The starting design was a 63-residue minibinder that lay with two helices, joined by a loop, against a largely helical face of ribose 5-phosphate isomerase A from Salimicrobium.

Target sequence: MMNHKQKAAEAALSYVKDGMTIGLGSGSTAEAFIHMLAGRDVIGVASSRKTEKLAASIGIPLKETDEIDVAVDGTDAIDASLNLVKGGGGSLVREKIVGRQAREYIIIAGEEKWRNTLDGETIPVEVVPFLFQGTKKLIDEIGGASSLRCDGKGDPFVTDNGNRILDVYQVQGVRAFHEEVIRLPGVVDTGVFPELADAVILAGDTVRTERRHKL

Starting binder: SKEELEKLYEKYYELWGEHTEKLLELMEKNEDAVGTEEYKKVAKEFQKVAKKFYEIEKELKAA

This is the structural model for those sequences.
């Protein structure tokens, strides 16, 4: 019996056609979708080293290209305007690059990721390591308390880009926070994905699709 | 026949789902599962099943 993540992933196959180049997200929901692509006539573009290894392990051919027909990814939180919070797995920059390059960017998620507001979320921020404590002070002035992300051994987490992540807690005004923080020297990007997703497939007792209204 | 193809589809859909769940379970238990011999063995069989399932799905949609 498929769980909610698997149901959302399976529904996303309706966007996949033979000959497409598919942007491959990261995280457990995206991993379910990636497995379901096995055996299909597609080429993948991976958003992380972990995703690259996964796709290779099940025979999905990979290419580095910005010509992406559809990208499919998970999310940590999503609101009614399809703004996202991502980056719990540490791949936010490459995920955003792949999602931005795709003709269609589709988010798959369990219904528990839906939010009335993104206020109060923890926002990951990817920063270059050079003098990052100074960058942290500037981020903290804008968004409040943050901490350096560590791995399971207690060492600083290192992104696929060689950078660090600062997790900023209880952020209010998430869109404004993102727009201000992205201007700071040393900030690569944040986990806020504003106006990027074209649709979301939400799985609960039933599966439904919400599309972004562009006005 | 279309009925025989539908029965074959149901069989392979279930088999495909079982292999998918097994691989995801292995990854959940071990973040380095993809490199393990247990994962590689299941993944090799999964690739065969997945290809056959997709071929059946395409035939059914064309019928």

All structures were computed, and every verdict on binding is a prediction from a modelled interface, not a measurement.

On the binder's first helix, Y13 hydrogen-bonded to target E10, while W16, L23, L24 and M27 covered a strip including target M2, A32, H35, M36 and L54. On the second, Y39 and Q47 hydrogen-bonded to target S57, and F46 rested against target H35, A38 and I58. Farther along, binder Y54, E57 and K58 met the target's charged loop residues D18 and R40. Each variant was built on the best design so far, the incumbent, and compared with it.

F46→H/Q47→M/A50→T/Y54→H was predicted to bind much more weakly. Binder H46 hydrogen-bonded to the backbone of target H35 but lost the phenylalanine's packing, and M47 gave up the bond to target S57. T50 and H54 kept their predecessors' partners. The lost hydrophobic cover at 46 was a plausible cost, though it was not tested alone.

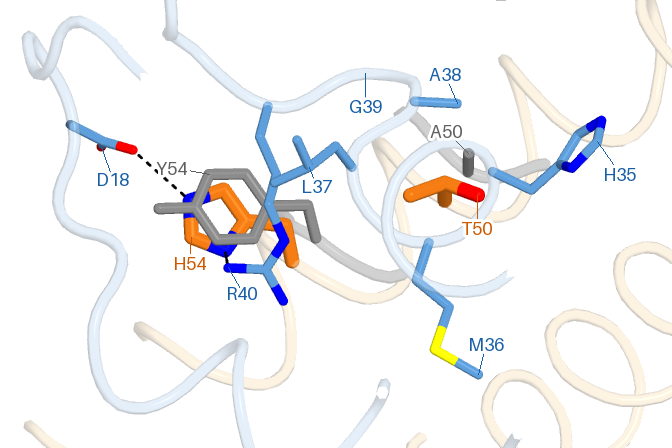
Y54→H and A50→T near target D18, A38 and R40, with old side chains gray, new ones orange and target residues blue. In every panel, a dashed line is a polar contact in that particular model; the description keeps to bonds found in a majority of the models.

E21→K/Y39→R/K51→E/Y54→L also gave far weaker predicted binding. It could not be placed reliably on the target, so its contacts were unknown. The two replaced tyrosines had supplied hydrogen bonds to target H35, S57 and D18, and removing both may have loosened the second helix.

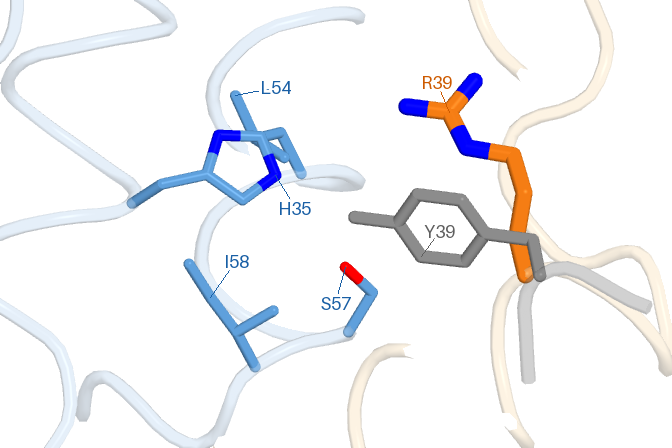
Y39→R beside target H35 and S57, with the variant overlaid on the incumbent's pose.

With L23→T/L24→N, the design was predicted to bind much more weakly. Binder T23 traded packing for a hydrogen bond to target H35. L24 had nestled among target Q6, E31, A32 and H35, whereas N24 only grazed H35. This patch probably needed nonpolar bulk, despite the polar residues lining it.

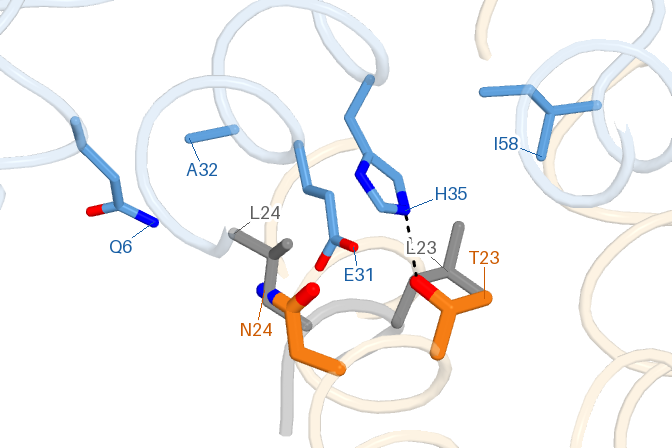
L23→T and L24→N facing target Q6, E31, A32 and H35.

Y13→Q/A43→L/Y54→F/K58→S weakened predicted binding sharply. Binder Q13 preserved the contacts with target E10, and L43 added packing against target I58. However, F54 lacked the hydroxyl and S58 the charge that had engaged target D18, and binder Y39 let go of target S57. Abandoning D18 may have contributed.

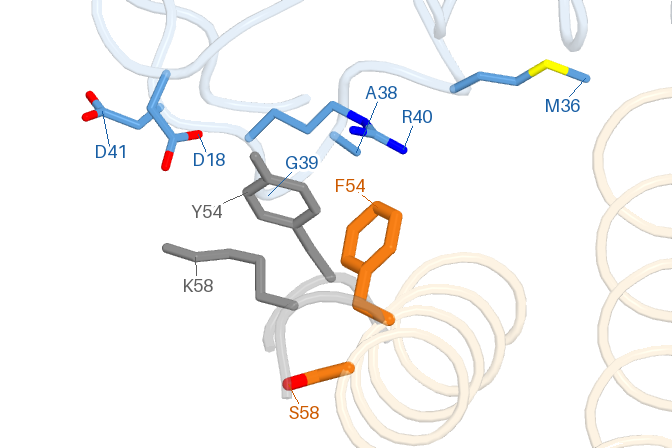
Y54→F and K58→S near target D18 and R40.

The variant W16→Y/V34→L/Q47→Y/Y54→Q was predicted to bind far more weakly. No trustworthy pose emerged to explain why. The changes had shrunk the ring lying against target M2 and M36 and removed the one against target D18 and R40, either of which could have mattered.

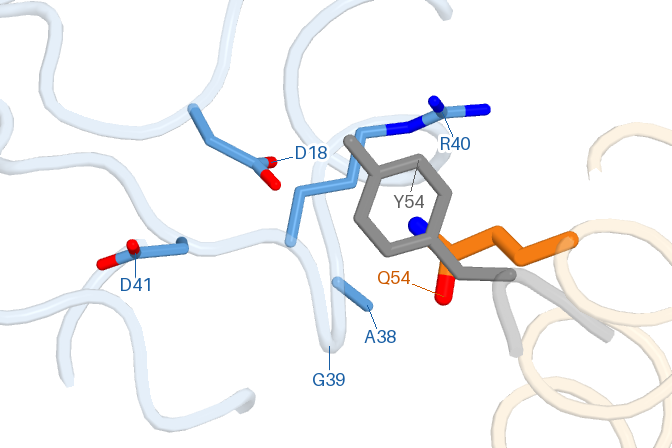
Y54→Q with target D18, G39 and R40.

For L23→F/Y39→W/Q47→N/K51→E, the prediction was again much weaker binding, with no dependable placement. Binder L23 and Y39 had both contacted target H35, so larger rings might have crowded it, but that remained a guess.

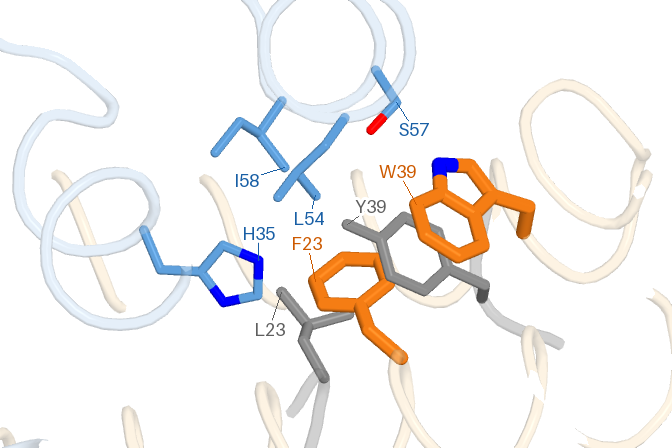
Y39→W and L23→F around target H35, L54 and S57.

W16→E/E21→I/M27→F/K58→D was predicted to bind more weakly. The binder adopted a different pose, with F27 against target G88, while E16, I21 and D58 had no lasting target contacts. Stripping away the tryptophan and putting an acid opposite target D18 plausibly made the original arrangement less favorable.

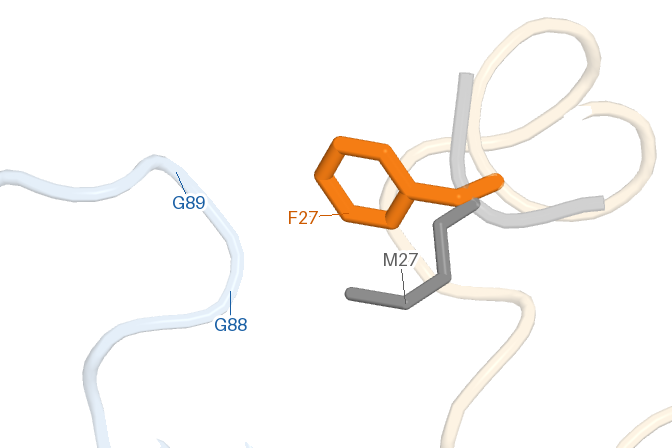
M27→F near target G88 and G89, with the old binder overlaid on the new pose.

Y13→N/M27→Y brought a large drop in predicted binding. Its pose was too uncertain to interpret. Asparagine may have been too short to reach target E10, or a rigid tyrosine may have fitted poorly where methionine had lain against target E31 and L54.

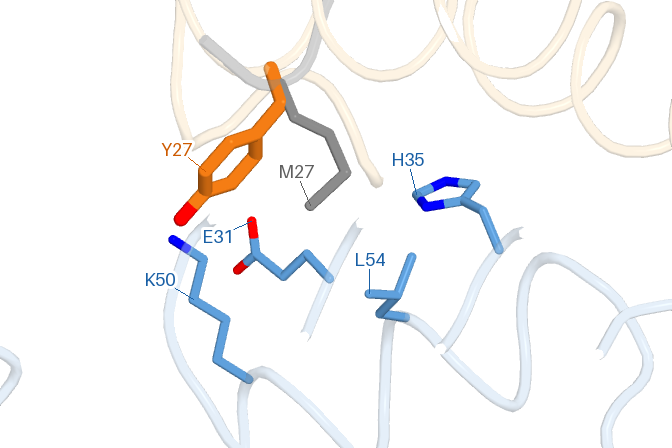
M27→Y beside target E31 and L54, with the variant superimposed on the incumbent's pose.

Q47→R/A50→N was predicted to bind much more weakly. Binder R47 only skimmed target S57 and I58, which glutamine had engaged, and N50 replaced packing against target A38 with a bond to its backbone. Binder L24 and Y39 lost contacts too. Gains at binder G17 and V34 apparently did not compensate, and the starting design remained the incumbent.

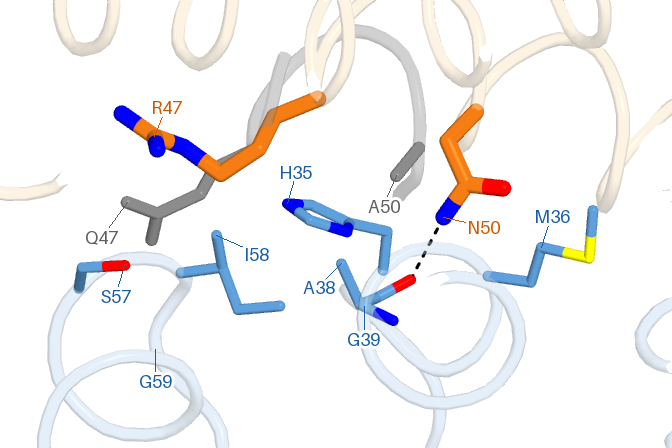
Q47→R and A50→N near target A38, S57 and I58.

Y13→H/E21→T was predicted to bind more tightly and became the incumbent. Binder H13 kept both the hydrogen bond and the packing with target E10. Where E21 had only brushed the target's N-terminal end, the shorter T21 hydrogen-bonded to target Q6. Binder V34 also settled against target L54, although L24 and Y39 shed some packing. The new bond was an attractive explanation, but the two changes were never separated.

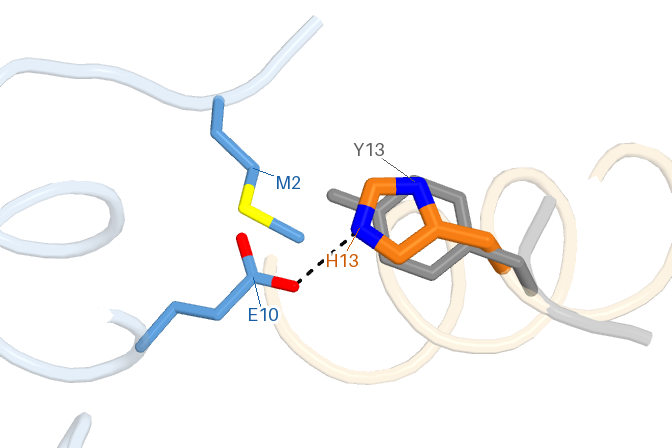
Y13→H beside target M2 and E10.

On that background, G17→T/M27→L/F46→G/K51→F was predicted to bind far more weakly. Binder T17 gained contact with target M2, but L27 scarcely reached target E31 and L54, G46 had no side chain to pack, and F51 stayed peripheral. Glycine also tends to destabilize helices. Both replacements of F46 had now accompanied large losses, suggesting that its ring mattered.

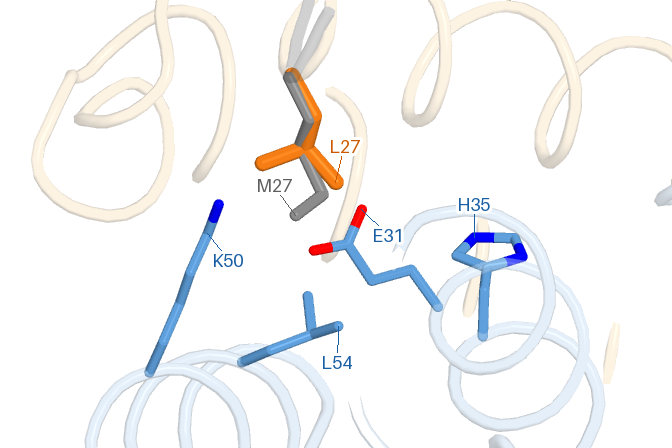
M27→L facing target E31 and L54.

Much weaker binding was also predicted for L24→M/E31→H/A43→F/E57→H. Binder M24 shifted its contacts from target Q6 to S28, H31 remained marginal, and H57 lost the salt bridge to target R40. F43 reached target A38 and I58, but binder F46 lost A38 and Y39 lost its bond to target S57. The added ring may have competed with its neighbors.

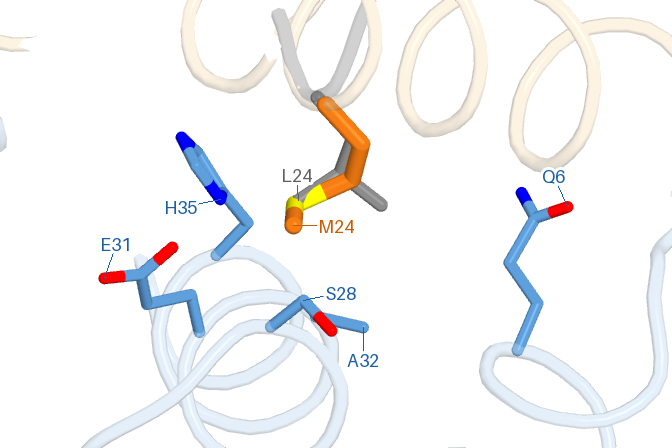
L24→M among target Q6, S28, E31 and A32.

G17→V/Q47→M/K48→P/E57→Q was predicted to bind more tightly, and all four changes were carried forward. Binder V17 lay against target M2, M47 gave up the backbone bond to target S57 but covered A38 as well as I58, and Q57 held target R40 through a hydrogen bond. Binder L24 and Y39 recovered their lost packing, while H13 and W16 each lost some.

Better nonpolar cover was a possible reason, yet M47 had also appeared in a much weaker variant, so it guaranteed nothing alone. P48 made no persistent target contact, and since proline usually strains a helix, its survival was no evidence that it helped.

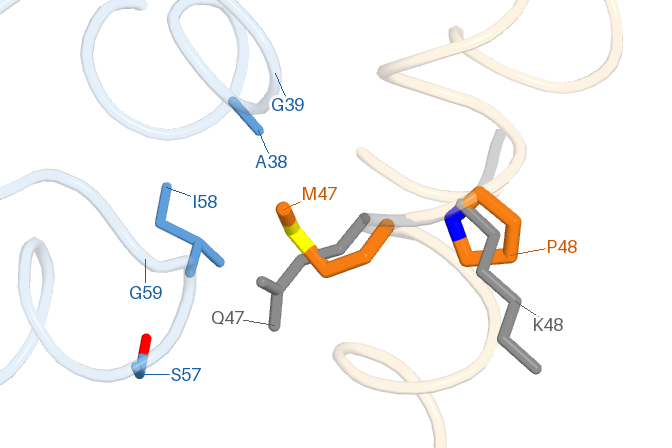
Q47→M and K48→P shown with target A38, S57 and I58.

E31→D/G35→E, in the binder's loop, left predicted binding about the same and was not kept. D31 formed a salt bridge with target K50 and E35 another with target K53, while binder L24 slipped off target H35. Surface salt bridges often barely repay the cost of displacing water, which may have applied here.

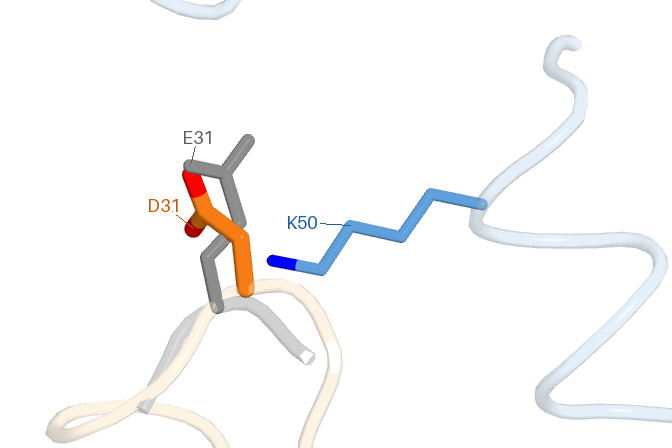
Binder E31→D opposite target K50.

G35→E/K41→A was predicted to bind about as tightly as the incumbent, which stayed in place. Binder E35 again paired with target K53, L24 again lost target H35, and position 41 stayed out of the interface. The added charge pair brought no evident net benefit.

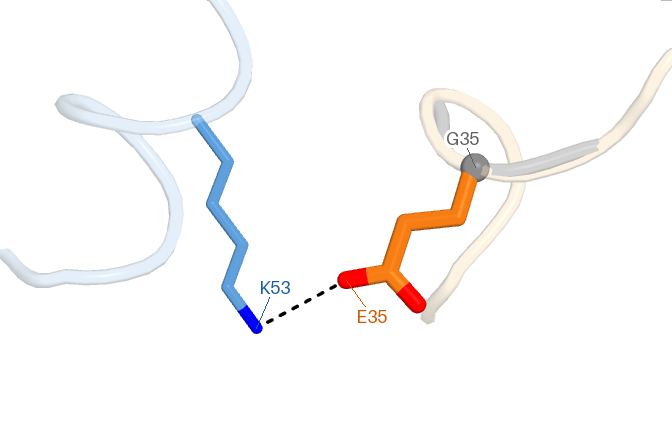
Binder G35→E opposite target K53.

The best design overall therefore carried Y13→H/G17→V/E21→T/Q47→M/K48→P/E57→Q. It was predicted to bind far more tightly than the start, with a confidently modelled interface.

Final binder: SKEELEKLYEKYHELWVEHTTKLLELMEKNEDAVGTEEYKKVAKEFMPVAKKFYEIQKELKAA

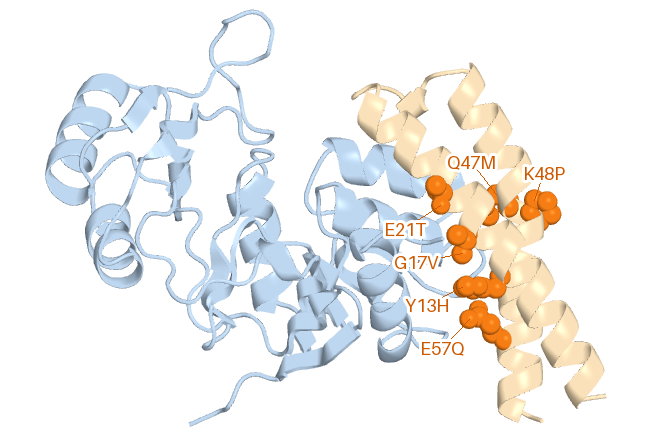
The final complex, with the target pale blue, the binder pale orange and side chains that differ from the start as orange spheres.

For this target, the predictions favored a hydrophobic center: aliphatic binder L23 and L24 around target H35 and A32, flexible M27 against target E31 and L54, and aromatic F46, M47 and small A50 around target A38. Bulky W16 and compact V17 extended that cover to target M36 and M2. Around it they favored polar partners, with binder H13 bonding to target E10, T21 to Q6, Y39 to H35 and S57, Y54 and positive K58 to D18, and Q57 to R40.

Because changes always came in groups, these preferences were inferences. The predictions argued against making the center polar, hollowing it out, crowding it with new rings or removing the partners of target D18 and R40. Extra salt bridges from the binder's loop were tolerated, but gave no predicted gain.